# Substitutions in a minibinder against a phage ABA sandwich domain

The target is a bacterial phage ABA sandwich domain-containing protein.

Target sequence: MASLSTWYHVSFDDDKIYRDVKPPNGEGWNDQLYWKDIIRVCFKIGEDLFDNDEFYIFTDKQEASYLIPTMADGGADLWGEIINRELFDAELAIKLATGLEGLHCWPEGKL

Starting minibinder sequence: HNPEFRARITLKGRTVDLEAYKIDNTLYVVIADDGIEHIAKASVILDNDDYRLYQFSFNLTLKDKNGELRSKFVIFYVLVNK

This is the structural model for those sequences.
């Protein structure tokens, strides 16, 4: 079984985030988004301990979010950069790591 | 030698103790879980006059509800006040 980190790659530079996804049993795809277009970031922790953790990046350029698994190659690095850029609240991120459940977004409140 | 710090982390009611060691200006985190050591290199993601925030990530071996060992990719933080 191929680990997701072997075929789901994310990276970034100063301006953009890139996804490059080449599943072993399907067609690959890639896309990109601009940091400056990001309006909300959400992090999901599942109710079951072994559900995958994922985050969702929302931009003002499309309705659908960009879903990024934390275990993707570069996923944790991207998450750290999101916090460094203050696109997700650092105190909330620390609380998530300690045991909050469910979906948590920044900015908080109504979508 | 001595750890730079120790911390306890909690993941959905499960607790894991960690020790952090500074080697050549790089911070490494060691977690002993059920007799297995996990080592992760820490990244500094925030660094200002008041604090430094480290981020770690690794695959942690945990027991599920049935007592079977399974792996979970986790991201942790340590906040160090200056």
């Amino acid at each position: 079984m191929a680990s997701l980190s072997t075929w789901y790659h994310v990276s970034f530079d100063d301006d953009k985030i890139y996804r490059d996804v080449k599943p072993p049993n399907g067609e690959g795809w890639n896309d990109q988004l601009y940091w400056k277009d990001i309006i909300r970031v959400c992090f999901k922790i599942g109710e079951d301990l072994f559900d995958n953790d994922e985050f969702y990046i929302f931009t003002d350029k499309q309705e659908a979010s960009y879903l990024i698994p934390t275990m993707a190659d570069g996923g944790a690095d991207l998450w750290g950069e999101i916090i460094n850029r203050e696109l997700f609240d650092a105190e909330l991120a620390i609380k998530l790591a300690t045991g909050l459940e469910g979906l948590h977004c920044w900015p908080e409140g109504k979508l | 030698h001595n750890p730079e710090f120790r911390a306890r982390i909690t993941l959905k009611g499960r607790t894991v103790d960690l020790e952090a060691y500074k080697i050549d200006n790089t911070l490494y985190v060691v977690i002993a879980d059920d007799g297995i050591e996990h080592i992760a290199k820490a990244s500094v993601i925030l660094d200002n006059d008041d604090y430094r925030l480290y981020q770690f990530s690794f695959n942690l071996t945990l027991k599920d509800k049935n007592g079977e060992l399974r792996s979970k990719f986790v991201i942790f933080y340590v906040l160090v006040n200056k």

All structures and binding effects described here are predicted by computation; none is measured experimentally.

## Candidate 1

Two binder substitutions, L to R at position 46 and V to F at position 78, leave the ranking about the same. On strand 4, arginine trades leucine's contact with target N84 for a hydrogen bond to the backbone of target I83, while binder I45 loses its backbone hydrogen bond to N84. These changes may offset each other. Position 78 has no steady target contact with either side chain. The starting design remains the parent sequence, which is replaced only when a candidate ranks better.

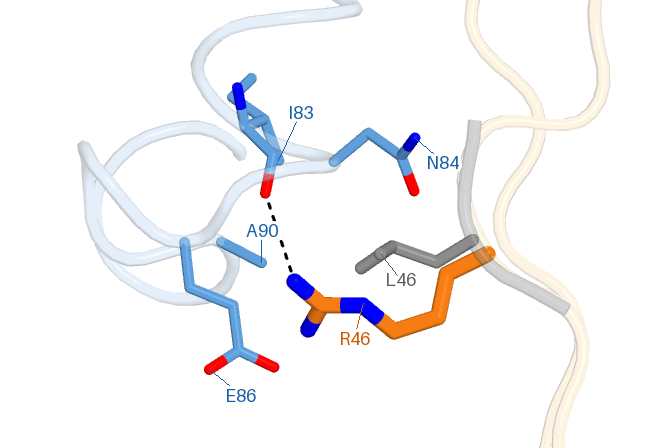
L to R at position 46, with the old side chain gray, the new one orange, and target I83, N84, E86 and A90 blue. Each close-up shows one of several predicted models, with close polar atoms joined by dashes; the description keeps to bonds found in a majority of the models.

## Candidate 2

With R to L at position 14 and I to Q at position 45, the design ranks far worse. Binder R14 only grazes target L49 in the parent sequence, whereas binder I45 rests against target G80 and I83. Polar glutamine may suit that nonpolar helix surface poorly, but the candidate cannot be placed reliably, so its contacts are unknown.

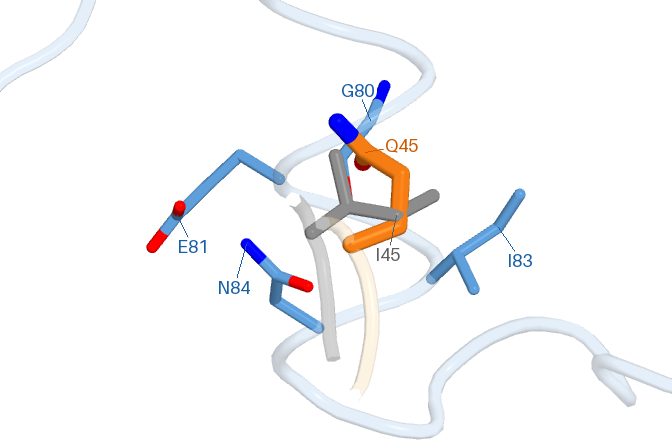
I to Q at position 45, beside target G80, E81, I83 and N84.

## Candidate 3

Changing N to D at position 25 and L to V at position 62 is predicted to impair binding. Binder L62, on strand 5, reaches target loop residues L49 and F50; the shorter valine reaches only L49. Binder K12 and K72 also lose hydrogen bonds to this loop. Position 25 makes no steady contact, so a looser hold on the loop is the likelier cause.

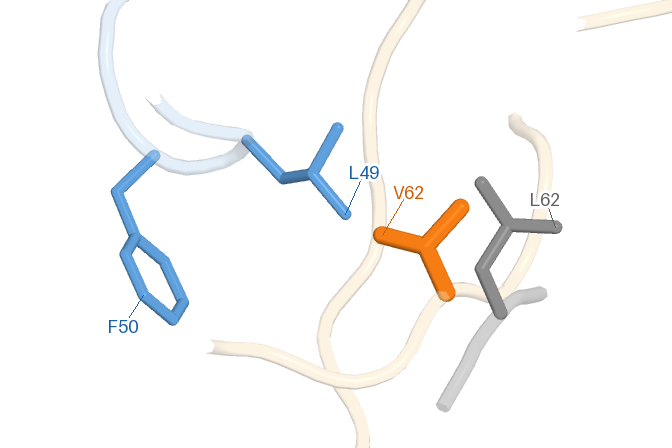
L to V at position 62, with target L49 and F50.

## Candidate 4

This candidate combines L to R at position 46 with F to D at position 58, and the modelled interaction gets weaker. Binder R46 again bonds to the backbone of target I83. Comparison with candidate 1 casts suspicion on binder D58, which has no steady target contact but could destabilize strand 5, since aspartate is a poor strand former.

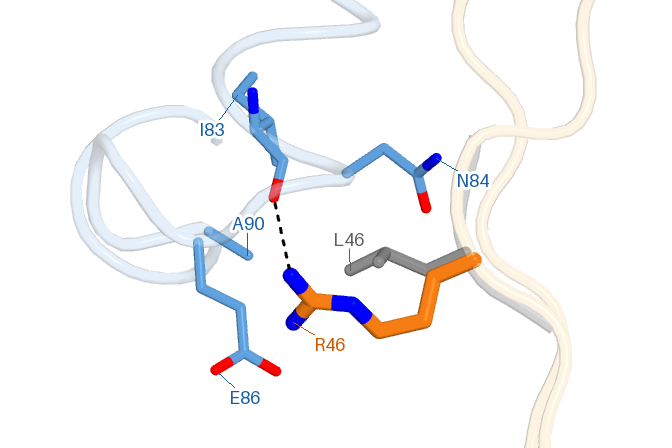
L to R at position 46, near target I83, N84, E86 and A90.

## Candidate 5

Substituting Q to L at position 55 and F to M at position 73 greatly weakens the modelled interaction. In the parent sequence, binder Q55 hydrogen-bonds to the backbone of target A76, and binder F73 covers target T70, M71 and A76. Leucine cannot form that bond and methionine lacks the flat ring. Either loss could matter, but no dependable arrangement of the complex emerges.

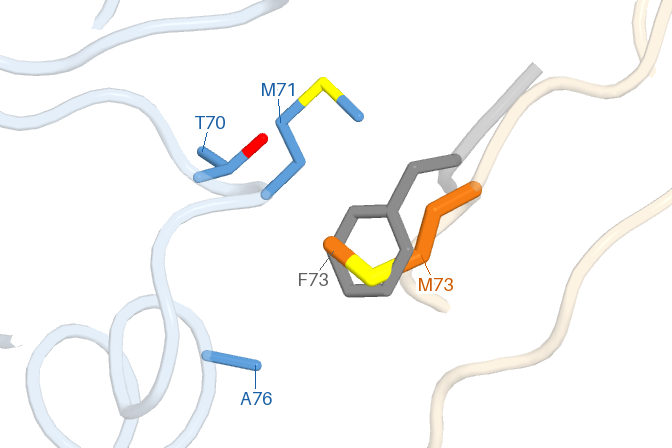
F to M at position 73, with target T70, M71 and A76.

## Candidate 6

The pair L to S at position 11 and L to Y at position 46 ranks worse. Beforehand, binder L11 brushes target L49 and binder L46 lies against target N84. The candidate's placement is uncertain, so contacts cannot show whether the small polar serine or the bulky tyrosine is responsible.

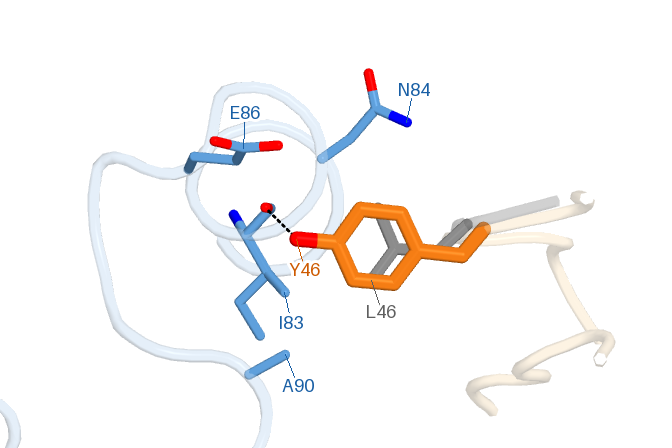
L to Y at position 46, near target I83, N84, E86 and A90.

## Candidate 7

I to E at position 45 and K to F at position 72 are together predicted to impair binding severely. Binder K72, on strand 6, forms a salt bridge with target D53 and hydrogen bonds to the backbone of target L49 and D51. A phenylalanine side chain can do neither, while glutamate puts charge where isoleucine meets target G80 and I83. Both are plausible penalties, although the new complex is not reliably modelled.

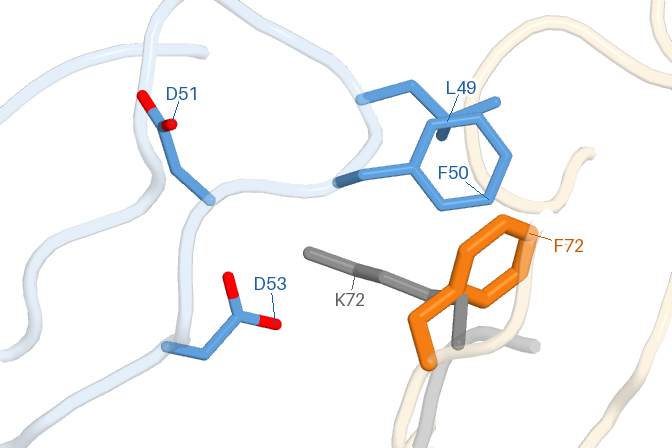
K to F at position 72, with the variant overlaid on the earlier design's pose beside target L49, F50, D51 and D53.

## Candidate 8

With S to T at position 71 and L to R at position 79, both on strand 6, the modelled interaction gets stronger. Binder L79 has no steady target contact, but the longer, charged arginine forms a salt bridge with target E91 and leans on target I94. Position 71 skims target F50 before and after. The salt bridge is a possible explanation, though its effect is not isolated. Both substitutions enter the parent sequence.

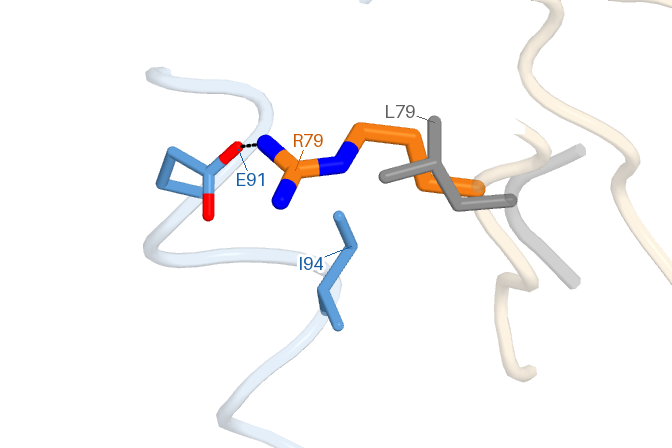
L to R at position 79, with target E91 and I94.

## Candidate 9

A candidate carrying L to S at position 46 and R to D at position 70 ranks worse than the new parent sequence. Serine loses leucine's contact with target N84, and binder I45 also lets go of that residue. Binder D70 still touches target F50, but its negative charge may be unfavorable beside this acidic loop.

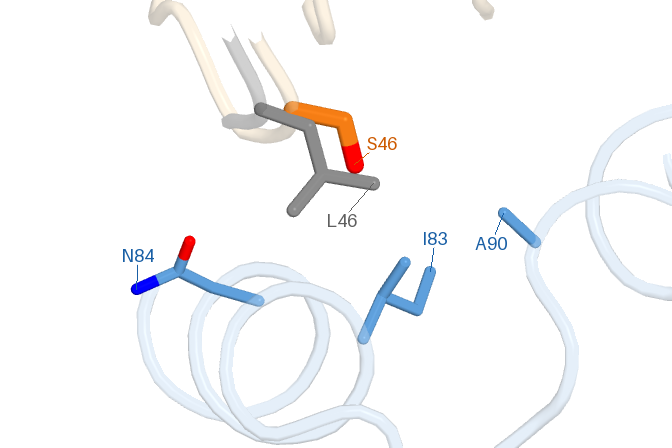
L to S at position 46, near target I83, N84 and A90.

## Candidate 10

Changing K to M at position 12 and Y to G at position 77 weakens the modelled interaction. In a binder loop, methionine gives up lysine's salt bridge with target E101 and its hydrogen bond to the backbone of target G46. Glycine removes the ring that covers target I83, A93 and I94, leaving only a faint contact with I94. Both losses probably contribute.

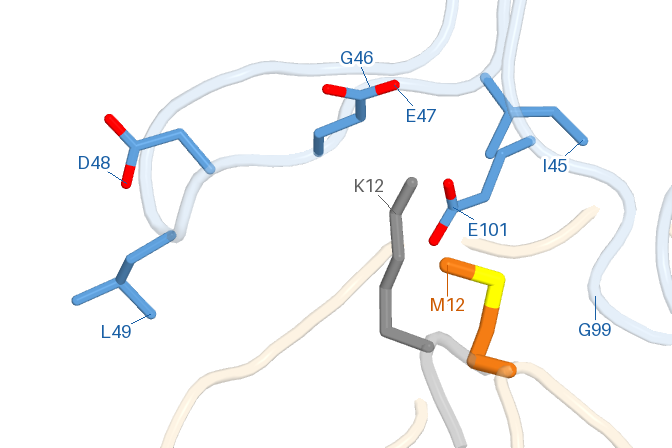
K to M at position 12, with target I45 through L49, G99 and E101.

## Candidate 11

L to G at position 53, paired with F to L at position 73, ranks far worse. In the parent sequence, binder L53 meets target I94 and binder F73 spans target T70, M71 and A76. Both substitutions shrink hydrophobic side chains, and glycine may also loosen strand 5. The model finds no trustworthy binding arrangement with which to check this.

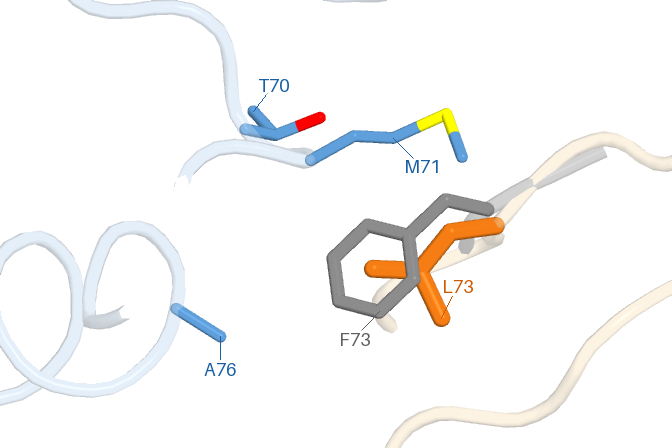
F to L at position 73, beside target T70, M71 and A76.

## Candidate 12

S to M at position 57 and R to I at position 70 are predicted to impair binding substantially. Locally, both add contact: methionine settles against target A76, and isoleucine reaches target L49 as well as F50. However, binder K12 and L62 lose their contacts with L49. This rearrangement may be costly, but it does not clearly explain so large a decline.

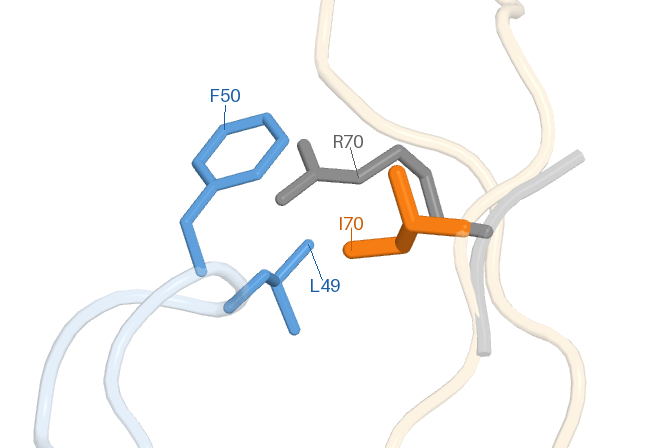
R to I at position 70, with target L49 and F50.

## Candidate 13

With D to S at position 24 and F to M at position 58, the design ranks far better. Neither position, on strands 2 and 5 respectively, steadily contacts the target before or after. Elsewhere, binder T10 gains a backbone-to-backbone hydrogen bond with target G99, binder L11 settles against target L49, and binder K41 forms a salt bridge with target D77. The effect appears indirect, perhaps through an adjusted sheet or less negative charge near an acidic target. Neither substitution can be credited alone, and both are carried into the parent sequence.

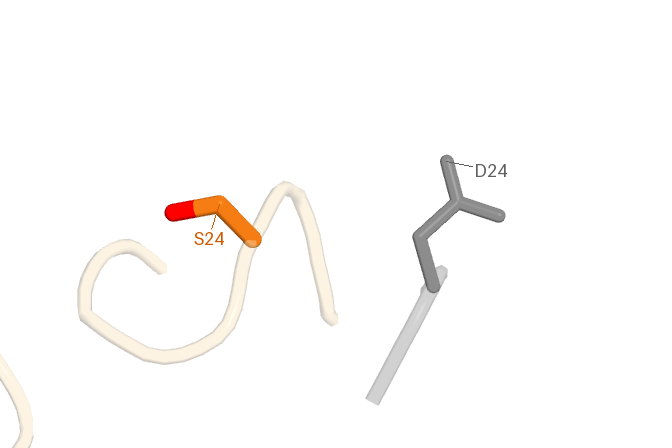
D to S at position 24, with the old binder overlaid on the new pose and no target residue near enough to draw.

## Candidate 14

Substituting K to Y at position 41 and I to M at position 45 is predicted to impair binding. Uncharged tyrosine loses the salt bridge with target D77. Methionine still covers target G80 and I83, but binder residues 45 and 46 both disengage from target N84. Strand 4 thus seems less well seated along this helix.

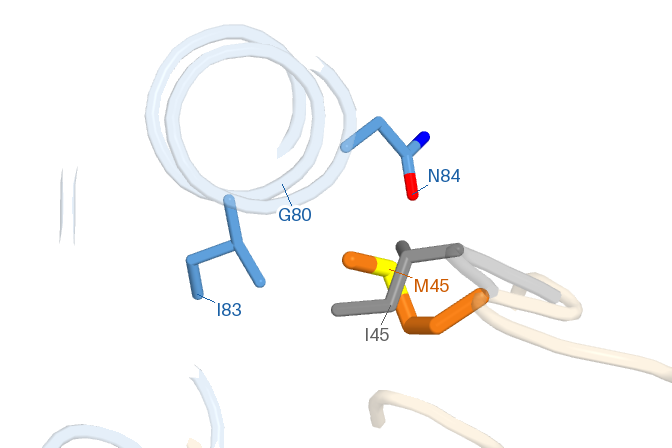
I to M at position 45, with target G80, I83 and N84.

## Candidate 15

After D to L at position 64 and Y to W at position 77, the modelled interaction is much weaker. Binder L64 keeps the contact with target F50. The larger tryptophan newly reaches target F43 and L96 but lacks tyrosine's hydrogen bond to target W79 and its contact with I94. Binder T10 also loses contacts with target T98 and G99, suggesting that extra bulk disturbs the neighboring fit.

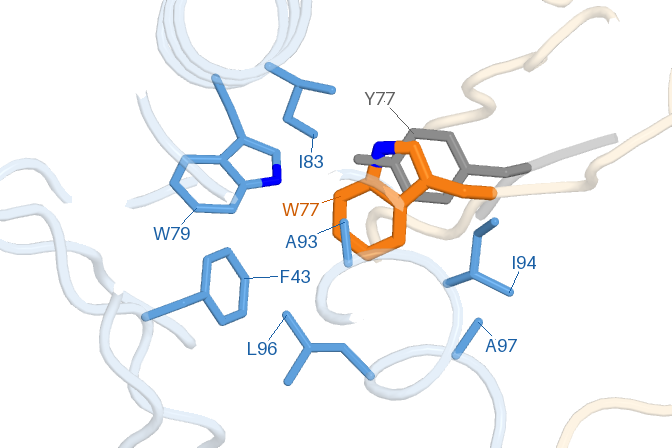
Y to W at position 77, among target F43, W79, I83, A93, I94, L96 and A97.

## Candidate 16

The combination of K to D at position 12 and I to N at position 75 ranks far worse. Aspartate loses the hydrogen bonds to the backbone of target G46 and E47 and the salt bridge with target E101, which may now repel it. Polar asparagine only skirts target T70, A76 and W79, where isoleucine sits closely. Charge pairing and hydrophobic burial probably both suffer.

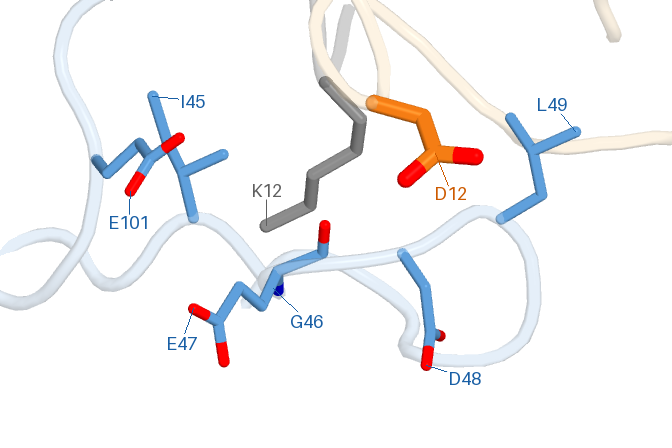
K to D at position 12, with target I45 through L49 and E101.

## Candidate 17

A to L at position 20 and R to L at position 79 leave predicted binding essentially unchanged. Position 20 has no steady target contact, and restoring binder L79 removes the salt bridge with target E91. That bridge therefore looks dispensable here, unless binder L20 compensates, which cautions against crediting it for candidate 8. The parent sequence is retained.

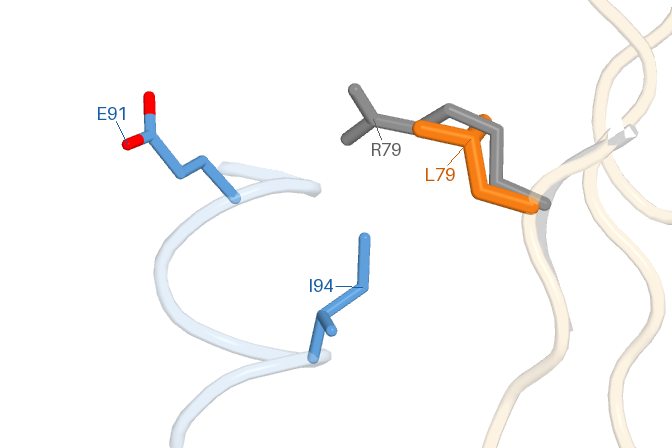
R to L at position 79, near target E91 and I94.

## Candidate 18

Pairing Q to L at position 55 with R to F at position 70 gives a weaker modelled interaction. Leucine forfeits the hydrogen bond to the backbone of target A76 and makes only glancing contacts instead. Phenylalanine reaches target L49 in addition to F50, while binder L11 loses L49. As in candidate 12, a hydrophobic residue at position 70 may displace other partners of that loop.

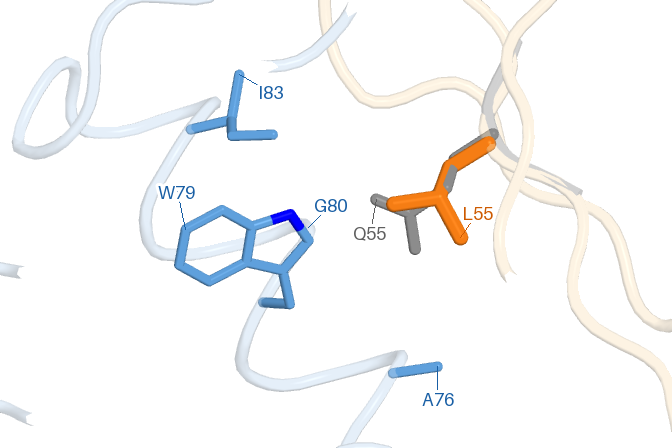
Q to L at position 55, beside target A76, W79, G80 and I83.

## Candidate 19

K to Y at position 12 and R to N at position 79 are predicted to impair binding greatly. Tyrosine lies along the target loop and hydrogen-bonds to its backbone at G46 and D48, but cannot replace the salt bridge with target E101. Asparagine loses the bridge to target E91. Because candidate 17 tolerates that second loss, the missing charge at position 12 is the likelier cause.

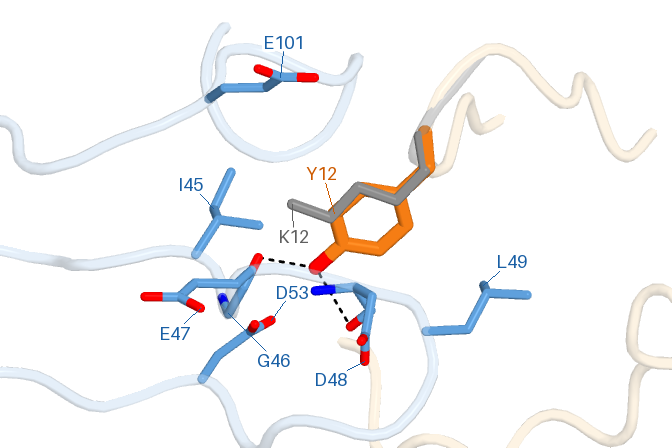
K to Y at position 12, with target I45 through L49, D53 and E101.

## Final design and what the predictions favor

Candidate 13 is the best design and ranks far better than the start. It carries D to S at position 24, F to M at position 58, S to T at position 71 and L to R at position 79, and its interface is modelled with confidence.

Final sequence: HNPEFRARITLKGRTVDLEAYKISNTLYVVIADDGIEHIAKASVILDNDDYRLYQFSMNLTLKDKNGELRTKFVIFYVRVNK

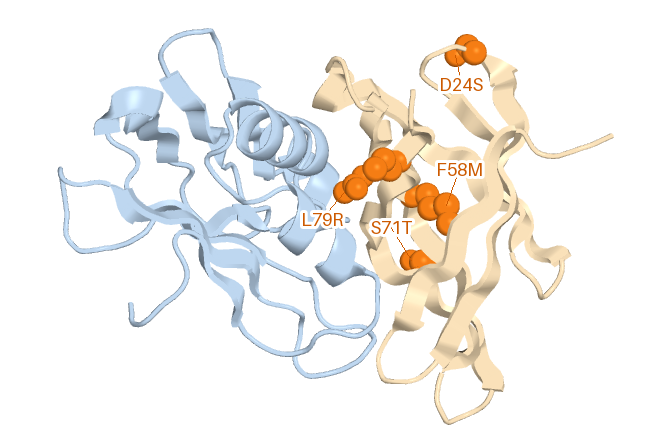
The whole final complex, with the target pale blue, the binder pale orange and side chains that differ from the start as orange spheres.

Because substitutions come in pairs, preferences at single positions remain inferences. At the target's acidic loops, the predictions favor lysines at binder positions 12 and 72, which pair with target E101 and D53 and hydrogen-bond to the loop backbone. Binder L62 covers target L49 and F50, while the backbone of binder T10 bonds to target A97 and G99.

Along the target's helices, the predictions favor closely fitting hydrophobic side chains: binder I45, L53, F73 and I75. Polar contacts complete this surface, with binder Q55 bonding to target A76, Y77 to target W79, and K41 to target D77. Positions 46 and 79 appear to accept leucine or arginine, and binder S24 and M58 are favored together despite making no steady target contact.

The predictions disfavor acidic residues facing the acidic loops, removal of the interface lysines, and smaller or polar replacements at the hydrophobic positions. Extra hydrophobic contact is no assurance of improvement either: candidates with tryptophan at position 77, or isoleucine or phenylalanine at position 70, reach more of the target locally yet rank worse.